# Minibinder variants against kynurenine formamidase

A phenylalanine on a surface loop marked this site on kynurenine formamidase, an enzyme of tryptophan breakdown. Around it lay tyrosines, prolines and helices bearing both hydrophobic and charged side chains.

Target sequence: MKHSAEMEKDELERQYSPSRWSPRMSADDVIKAHVKALKEGTEQARSLAQTLLSVPYGEGEGEKLDVYIPRTNSLDLPLVIYIHGGYWQFLGKEESGFMAVPLIDKGVVVVAVGYDIAPKGNMDLMVSQVRKSVVSVIEQYSHISGLYLCGHSAGAHLAAMVLSTDWSQYSITPQIKGAFLVSGIYDLLPILSTYVNEPLKMTQEVAVRNSPSQLVPQLKLSSSDCHIVVAVAENDSPEFRKQSEEYYKTLEASGLNVTMEDVANTDHFSIIEQLVDGEYHLTKLLLKMMGKS

Starting binder, a helical protein of 89 residues: MTLVDRAFNIVRRFQDEGISNLQDLIDAIEDLVEADGEPDGLMDIILRRLRLYKEWAEEEDESEEDLEALGMRVIGLMLSFFRIFFGKR

The predicted pose of the binder on its target:
């Protein structure tokens, strides 16, 4: 009988505060460690790759991306777009290059997307921006062997919104071969009454139209050939785990190509941080999906 | 007291005292980091966000008719940030 609709505001906020659920550190320490891990990995990636920083994909100041390019002369490389988390109000492309560390030597192009976080951006704008960034990447890199997405937390939400796009109003229709949705949120209704919504100011109508769980029919039209990996950390909160399990079940029931990964010995933050490691389970899965294992 | 606690206390002090110039908050956080003597990746990101909040707020309020109201909007956003990520009240 305990569901999010009946849950007190204090308990919802506890469930949707991932730093409170880490077994390895205090809430303060785990956020500090997360930022450090992302920045150090990004610095390492920049030393390994040819890097193009702040490439515009639109007119707005936040409509920019960073490109991490293998030093090889090979053509037709797979390309993965990484979409950062931070509850749509924190982090940026500047610390989002870390996953390129094991991928560059395997001949994978990595794109870290920026977007206008709240309060400058709103949910509709951020979804629109990330969708536009995908079109821009394809237009600039027309000879890639395959396009992939990886998103963390709020970025997994945005990746799922990309998969759920009606491309008829865009200049091209992306062919997204795979997507890693890591510790995401796919139903925004539970966070409307929490402090997460204060800078976002979502109404119920905004939250519903931006909930990927409500858009699976459109996703089936636009992304039926995409292999979707829904990943969740062992030590994600019960509500974050429920978000992934329910989205997975909805995708599976719709006949989509989806797999669920419950990643042992990770929390909401370490599940994505470990992508700097070529021996990490999710790194190996991503490389295998791209034909690089 | 952690660097996060000290930054939060600075924001609370500006909440209590009022703020007419967002640069004063940015300067206070910068002074905190400098006094600590070591680079801190989290404070760097916080400062990046504060500078963006200032720029965004100044673009919306081109006339800047009420600088205190602008500053209190940014204080409110920073308090929400500390609640979201660190559970501070």
């Amino acid at each position: 009988m305990k569901h999010s609709a009946e849950m007190e505001k204090d308990e919802l906020e506890r469930q949707y505060s991932p730093s409170r659920w880490s077994p390895r550190m205090s809430a303060d320490d785990v956020i500090k460690a997360h930022v450090k891990a992302l920045k150090e990995g990004t610095e390492q990636a920049r030393s390994l790759a040819q890097t193009l920083l702040s490439v515009p994909y639109g007119e707005g100041e936040g409509e920019k991306l960073d490109v991490y390019i293998p030093r090889t002369n090979s053509l037709d490389l797979p390309l993965v777009i990484y979409i950062h988390g931070g509850y749509w109000q924190f982090l940026g492309k500047e610390e989002s290059g870390f996953m390129a560390v094991p991928l560059i030597d395997k001949g994978v192009v990595v794109v870290a997307v920026g977007y206008d976080i709240a309060p400058k951006g709103n949910m509709d704008l951020m979804v629109s921006q990330v969708r536009k960034s995908v079109v821009s990447v394809i237009e600039q890199y027309s000879h890639i062997s395959g396009l992939y997405l990886c998103g963390h937390s709020a970025g997994a939400h945005l990746a799922a919104m990309v998969l759920s796009t009606d491309w008829s109003q865009y200049s091209i229709t992306p062919q997204i071969k795979g997507a890693f949705l890591v510790s995401g949120i796919y139903d925004l209704l539970p966070i409307l009454s929490t402090y997460v919504n204060e800078p976002l100011k979502m109404t119920q109508e905004v939250a519903v139209r931006n909930s990927p769980s409500q858009l699976v029919p459109q996703l089936k039209l636009s992304s039926s050939d995409c292999h979707i990996v829904v990943a969740v950390a062992e030590n994600d909160s019960p509500e974050f785990r429920k978000q992934s399990e329910e989205y997975y079940k909805t995708l599976e029931a719709s006949g989509l190509n989806v797999t669920m990964e419950d990643v042992a010995n990770t929390d909401h933050f370490s599940i994505i941080e470990q992508l700097v490691d070529g021996e990490y389970h999710l790194t190996k899965l991503l490389l295998k999906m791209m034909g690089k294992s | 007291m952690t660097l996060v606690d000290r930054a939060f206390n600075i924001v609370r002090r500006f909440q209590d005292e009022g703020i007419s110039n967002l640069q004063d908050l940015i300067d206070a956080i910068e002074d905190l980091v400098e006094a600590d003597g070591e680079p801190d990746g989290l404070m760097d990101i916080i400062l990046r966000r504060l500078r963006l909040y200032k720029e965004w707020a100044e673009e919306e309020d081109e006339s800047e008719e009420d600088l205190e109201a602008l500053g209190m909007r940014v204080i409110g956003l920073m308090l929400s940030f500390f609640r979201i990520f660190f559970g501070k009240r």

Nothing here was measured: the structures and the effects on binding were computed predictions, best read as informed guesses. Each mutant was built on the best design so far, the incumbent, and compared with it.

## Leucine 42 to tyrosine, phenylalanine 81 to methionine

Leu42, on binder helix 3, lay against the target's Ile31 and Lys32, while Phe81, on binder helix 4, met the target's loop phenylalanine, Phe90. The mutant was predicted to bind more weakly and was set aside. It could not be placed reliably on the target. Crowding at 42 or loss of the ring at 81 may have been responsible.

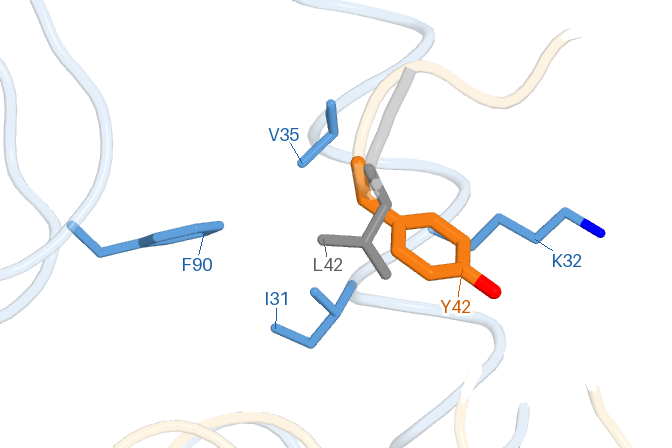
Leucine 42 to tyrosine, with the old side chain gray, the new one orange, and target Ile31, Lys32, Val35 and Phe90 blue. In every panel, a dashed line is a polar contact in that particular model; a bond that most other predictions lack is treated as absent in the text.

## Phenylalanine 81 to histidine

Here binder Phe81, the partner of target Phe90, changed alone. Predicted binding was far weaker, with no dependable bound structure. Histidine kept a ring, but a smaller, more polar one, which probably suited this hydrophobic contact poorly.

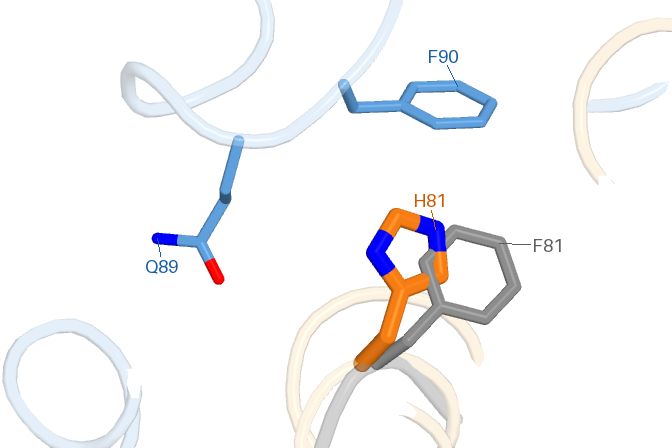
Phenylalanine 81 to histidine, beside target Gln89 and Phe90.

## Arginine 48 to glutamate, phenylalanine 81 to tyrosine

Arg48, on binder helix 3, formed salt bridges with target Glu94 and Glu95, and binder Phe81 touched target Phe90. This pair was predicted to bind far more weakly, and its placement was uncertain. Repulsion between acids and burial of the tyrosine hydroxyl were both plausible causes.

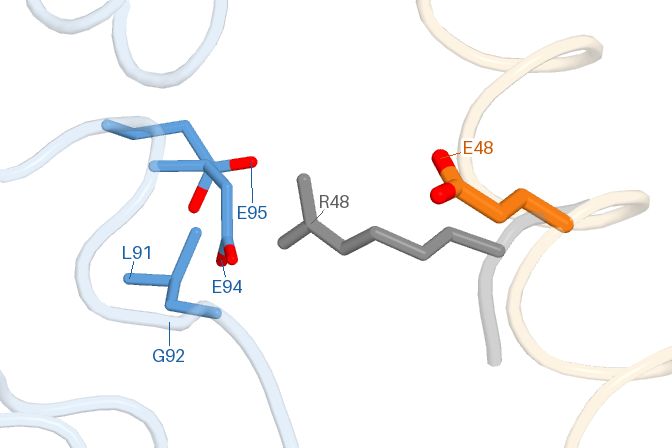
Arginine 48 to glutamate, near target Glu94 and Glu95.

## Leucine 42 to glutamine

The binder leucine resting on target Ile31 and Lys32 became a polar residue of similar size. Modelled binding fell sharply, and no trustworthy arrangement emerged. The position probably needed a well-fitting nonpolar side chain. The starting design remained the incumbent.

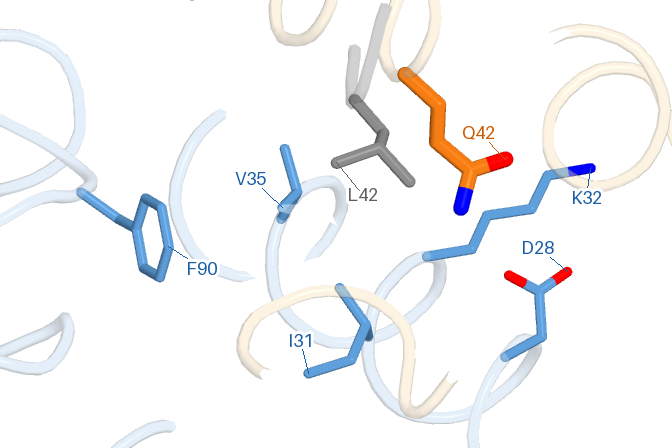
Leucine 42 to glutamine, among target Ile31, Lys32, Val35 and Phe90.

## Arginine 49 to threonine

Arg49, on binder helix 3, leaned on target Ile117. The mutant was predicted to bind far more tightly and became the incumbent. Thr49 only grazed target Gln89 and Phe90, but binder Leu42, Leu52 and Leu77 gained contacts with target Val35, Ile117 and Glu198, respectively. Binder Arg48 also no longer sat near the like charge of target Lys39. In this particular background, the shorter side chain may have let the helices settle better.

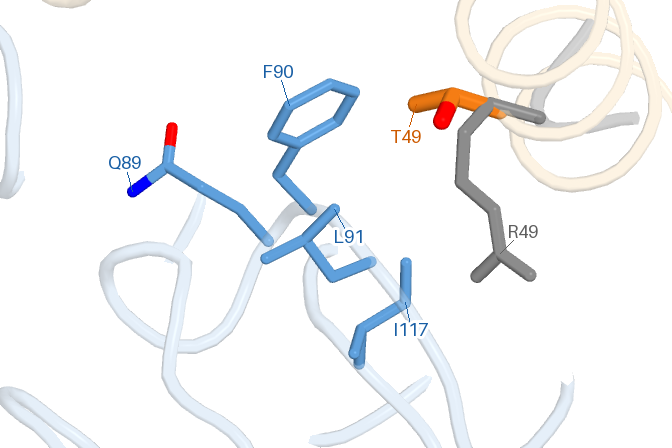
Arginine 49 to threonine, with target Gln89, Phe90 and Ile117.

## Aspartate 40 to glutamate

Asp40, in a binder loop, made a salt bridge with target Lys32. Predicted binding hardly changed, so aspartate stayed. Glutamate kept the bridge and added packing against the lysine, suggesting that either acid could serve.

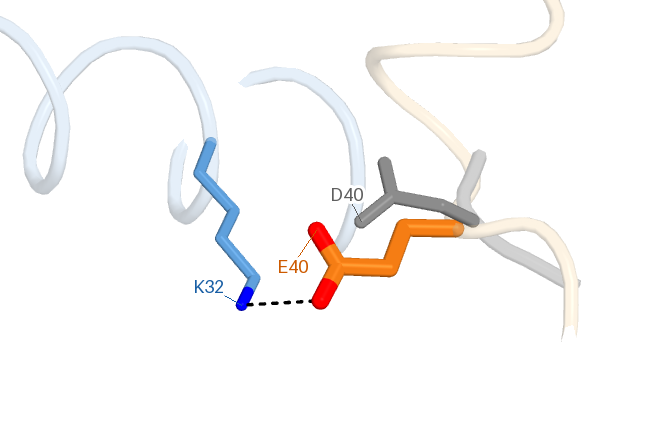
Aspartate 40 to glutamate, next to target Lys32.

## Glycine 41 to aspartate, serine 80 to alanine

Gly41, on binder helix 3, scarcely reached target Val35 and Lys39. Ser80, on helix 4, touched target Tyr195 and hydrogen-bonded to target Glu198. Tighter binding was predicted, and both mutations were carried forward. Asp41 packed against target Lys39 and formed a salt bridge with it, Ala80 lay against both of the serine's partners, and binder Tyr53 gained a hydrogen bond to the backbone of target Gln89. Either the lysine contact or alanine's preference for helices could have helped.

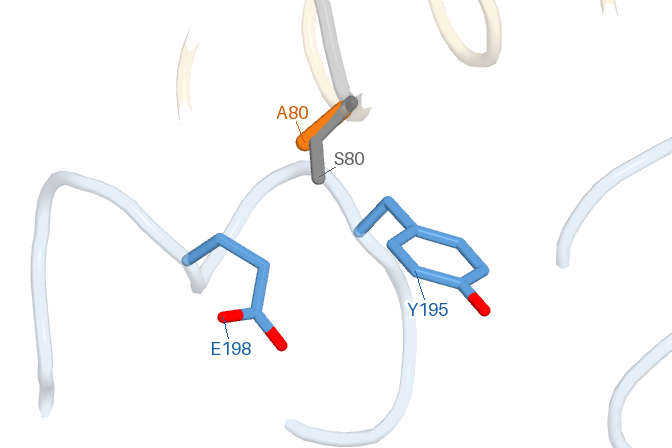
Serine 80 to alanine, beside target Tyr195 and Glu198.

## Isoleucine 46 to lysine

Ile46, on binder helix 3, only brushed target Phe90. With lysine there, the design was expected to bind far more weakly and was dropped. No reliable complex was obtained, possibly because a charge was poorly tolerated so near the aromatic ring.

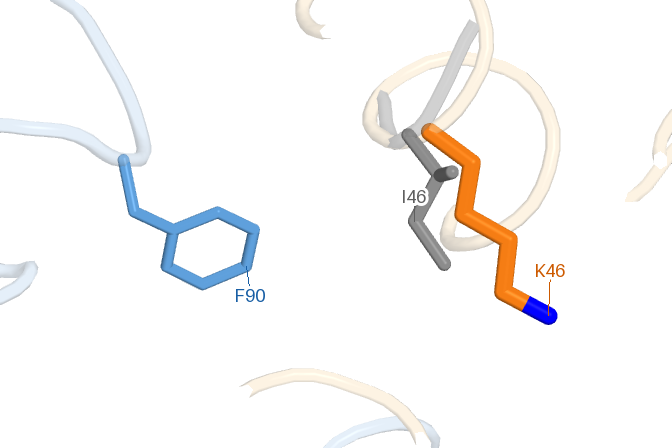
Isoleucine 46 to lysine, near target Phe90.

## Tryptophan 56 to glutamine, phenylalanine 86 to methionine

Trp56, on binder helix 3, covered target Pro119 and Lys120, and Phe86, on helix 4, met target Asp28 and Ile31. A large loss in predicted binding ruled this mutant out. Gln56 hydrogen-bonded to the backbone of both former partners but stopped packing on the proline, while Met86 kept the phenylalanine's partners. Binder Ile45, Tyr53 and Ala80 each lost a contact. The flexible replacements probably could not match broad aromatic surfaces, at one position or both.

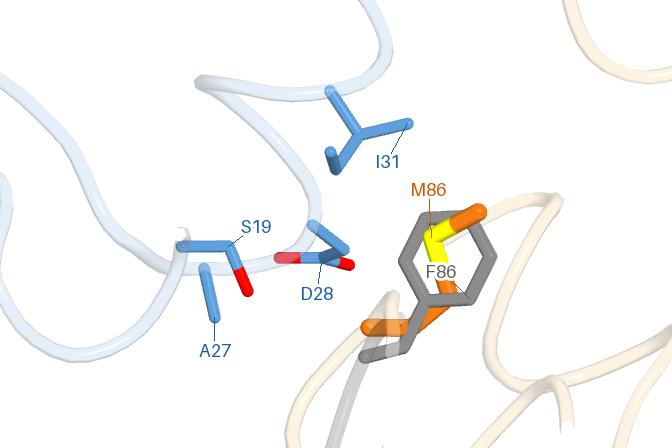
Phenylalanine 86 to methionine, with target Asp28 and Ile31.

## Leucine 77 to methionine, phenylalanine 85 to tyrosine

On binder helix 4, Leu77 touched target Pro119, Glu198 and Pro199, and Phe85 nestled against target Gly86, Tyr87, Gln89 and Phe90. The mutant was predicted to bind more weakly, and the incumbent stood. Met77 lost the glutamate contact. Tyr85 kept a backbone hydrogen bond to target Ser19, but traded its loop packing for contact with target Ile31 and a hydrogen bond to the backbone of target Gly86. The hydroxyl may have displaced the ring, though methionine could share the blame.

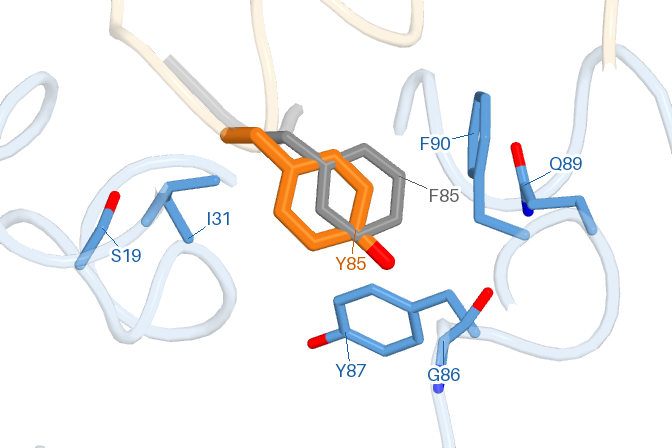
Phenylalanine 85 to tyrosine, among target Ser19, Ile31, Gly86, Tyr87 and Phe90.

## Tyrosine 53 to aspartate, aspartate 61 to alanine

Tyr53, on binder helix 3, touched target Pro119 and bonded to the backbone of target Gln89. Asp61, in a binder loop, had no lasting target contact. Together the mutations tightened predicted binding, and both were kept. Asp53 retained only the proline contact, and Ala61 found no steady partner. Binder Leu42 gained target Phe90, while binder Leu52 and Phe85 lost target Ile117 and Gln89, respectively. These contacts did not clearly explain the gain.

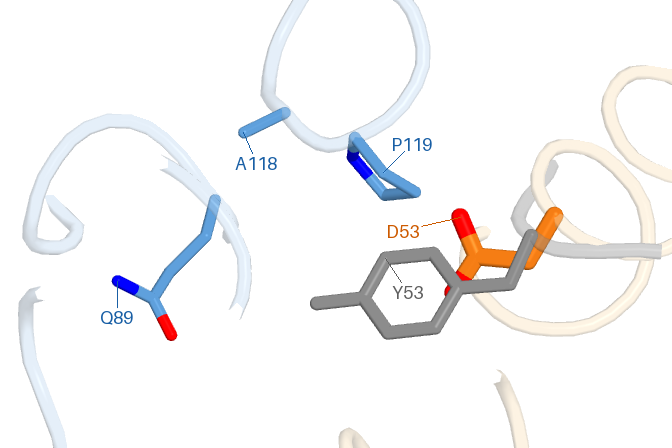
Tyrosine 53 to aspartate, near target Gln89, Ala118 and Pro119.

## Aspartate 41 to tyrosine, arginine 73 to tyrosine

Binder Asp41 rested on target Lys39. Arg73, on binder helix 4, held target Glu198 by a salt bridge and a backbone hydrogen bond, close to the like charge of target Lys201. The mutant was predicted to bind about equally well and was not adopted. Tyr41 spread over target Lys36, Lys39 and Glu40 and hydrogen-bonded to target Glu43, while Tyr73 touched only Lys201. Gains and losses may have cancelled.

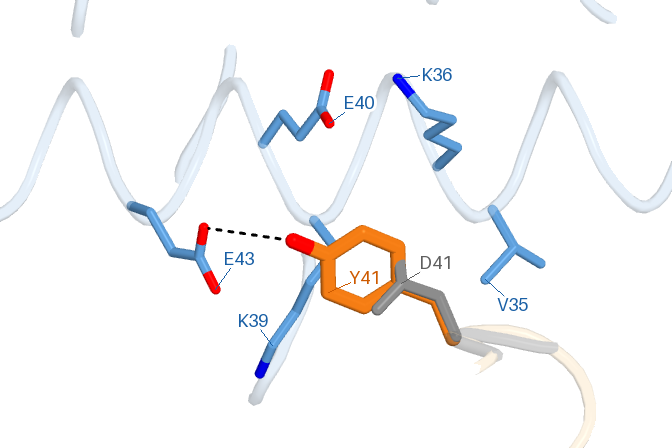
Aspartate 41 to tyrosine, alongside target Lys36, Lys39, Glu40 and Glu43.

## Arginine 48 to histidine, phenylalanine 86 to threonine

Binder Arg48 paired with target Glu94 and Glu95, and binder Phe86 lay on target Asp28 and Ile31. Much weaker binding was predicted, so neither mutation was retained. His48 had no stable target contact, and Thr86 lost the isoleucine. Binder Leu42 and Ile46 also left target Phe90, and binder Arg83 lost its salt bridge to target Glu13. Either shortened side chain could have loosened the wider interface.

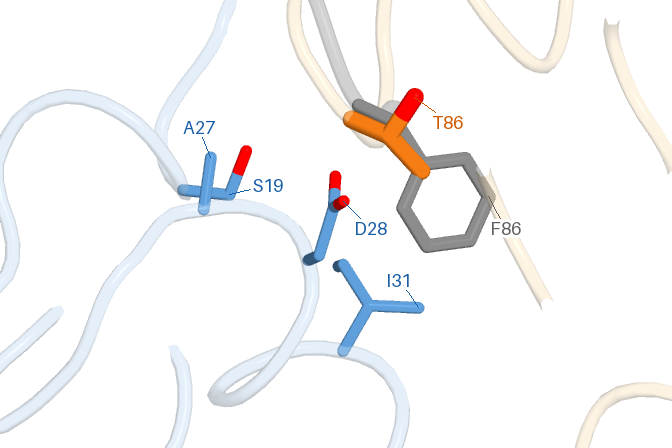
Phenylalanine 86 to threonine, beside target Asp28 and Ile31.

## Threonine 49 to arginine, arginine 73 to methionine

Binder Thr49 lightly touched target Gln89, Phe90 and Ile117, and binder Arg73 engaged target Glu198. Computed binding stayed about level, leaving the incumbent in place. Arg49 now hydrogen-bonded to the backbone of target Gln89, Met73 made no persistent contact, and binder Leu52, Ile84 and Phe85 gained packing. Arginine's earlier cost therefore seemed to depend on its surroundings, which now included binder Asp53, although the mutation at 73 could have masked it.

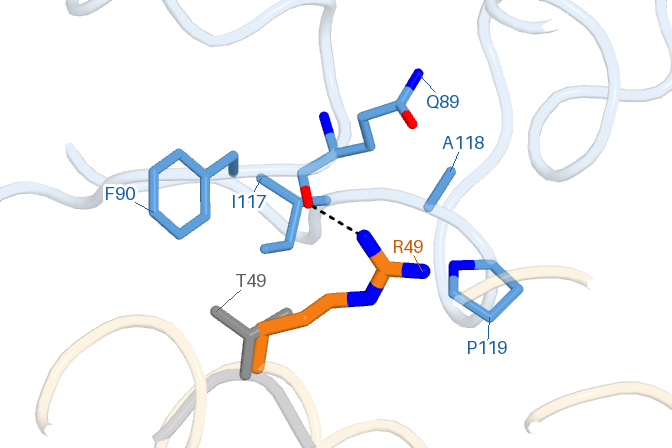
Threonine 49 to arginine, with target Gln89, Phe90 and Ile117.

## Valine 4 to isoleucine, isoleucine 45 to leucine

Val4, on binder helix 1, touched target Asp28, and Ile45, on helix 3, sat among target Val35, Phe90, Leu91 and Glu95. Predicted affinity was essentially unchanged, and the originals stayed. Both replacements kept the same partners, suggesting room for similar aliphatic shapes.

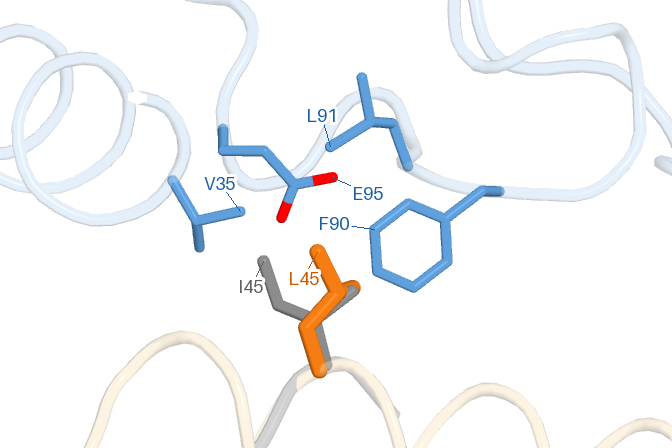
Isoleucine 45 to leucine, among target Val35, Phe90, Leu91 and Glu95.

## Phenylalanine 85 to glutamate, glycine 87 to glutamine

Binder Phe85 lay against target Gly86, Tyr87 and Phe90, and Gly87, in the following binder loop, skimmed target Arg20. This mutant was predicted to bind more weakly and was discarded. Glu85 kept only the backbone hydrogen bond to target Ser19, while Gln87 reached target Arg20 and Ala27. Binder Ile45, Ile46 and Ala80 each lost a contact. The missing aromatic packing probably outweighed the glutamine's additions.

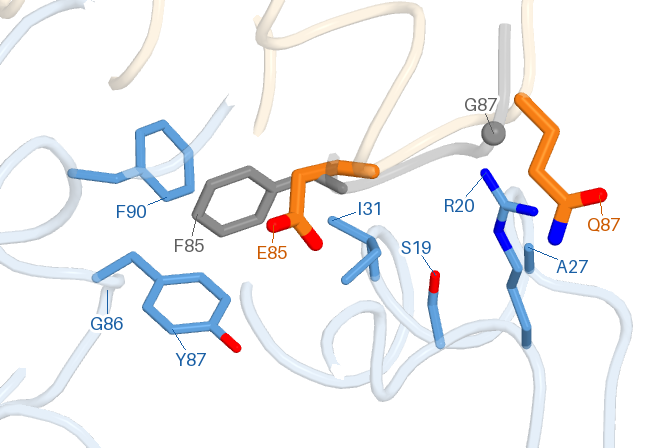
Phenylalanine 85 to glutamate and glycine 87 to glutamine, near target Ser19, Arg20, Ala27, Tyr87 and Phe90.

## The resulting design

The best-ranked variant carried glycine 41 to aspartate, arginine 49 to threonine, tyrosine 53 to aspartate, aspartate 61 to alanine and serine 80 to alanine. It was predicted to bind far more tightly than the start, with a confidently modelled interface.

Final sequence: MTLVDRAFNIVRRFQDEGISNLQDLIDAIEDLVEADGEPDDLMDIILRTLRLDKEWAEEEAESEEDLEALGMRVIGLMLAFFRIFFGKR

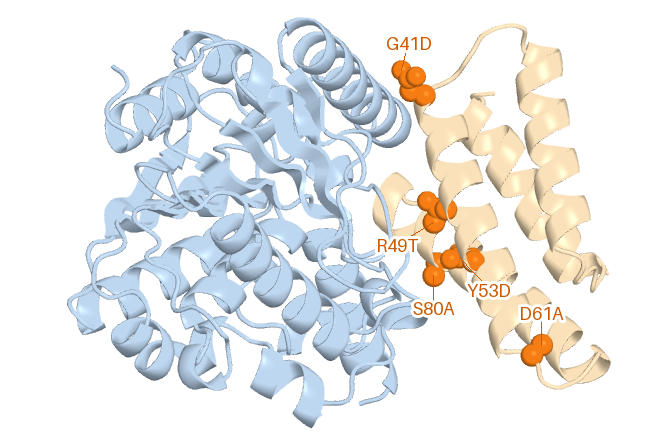
The whole final complex, with the target pale blue, the binder pale orange and the side chains that differ from the start as orange spheres.

## What the predictions favored

The predictions favored a hydrophobic surround for target Phe90: aliphatic residues at binder positions 42, 45 and 46, and phenylalanines at 81 and 85. Single mutations argued strongly against polar or charged side chains at 42, 46 and 81. Paired mutations gave less direct support for keeping Phe85, along with binder Arg48 against target Glu94 and Glu95, binder Trp56 and Leu77 on target Pro119, and binder Phe86 on target Ile31. Even tyrosine looked a doubtful substitute at 42, 81 or 85.

Threonine was favored over arginine at binder position 49, at least in the starting background. Asp41 with Ala80, and Asp53 with Ala61, were favored as pairs. Binder positions 4, 40 and 45 accepted conservative swaps, and 41 and 73 appeared more permissive still, but added contacts at such positions did not by themselves signal tighter predicted binding.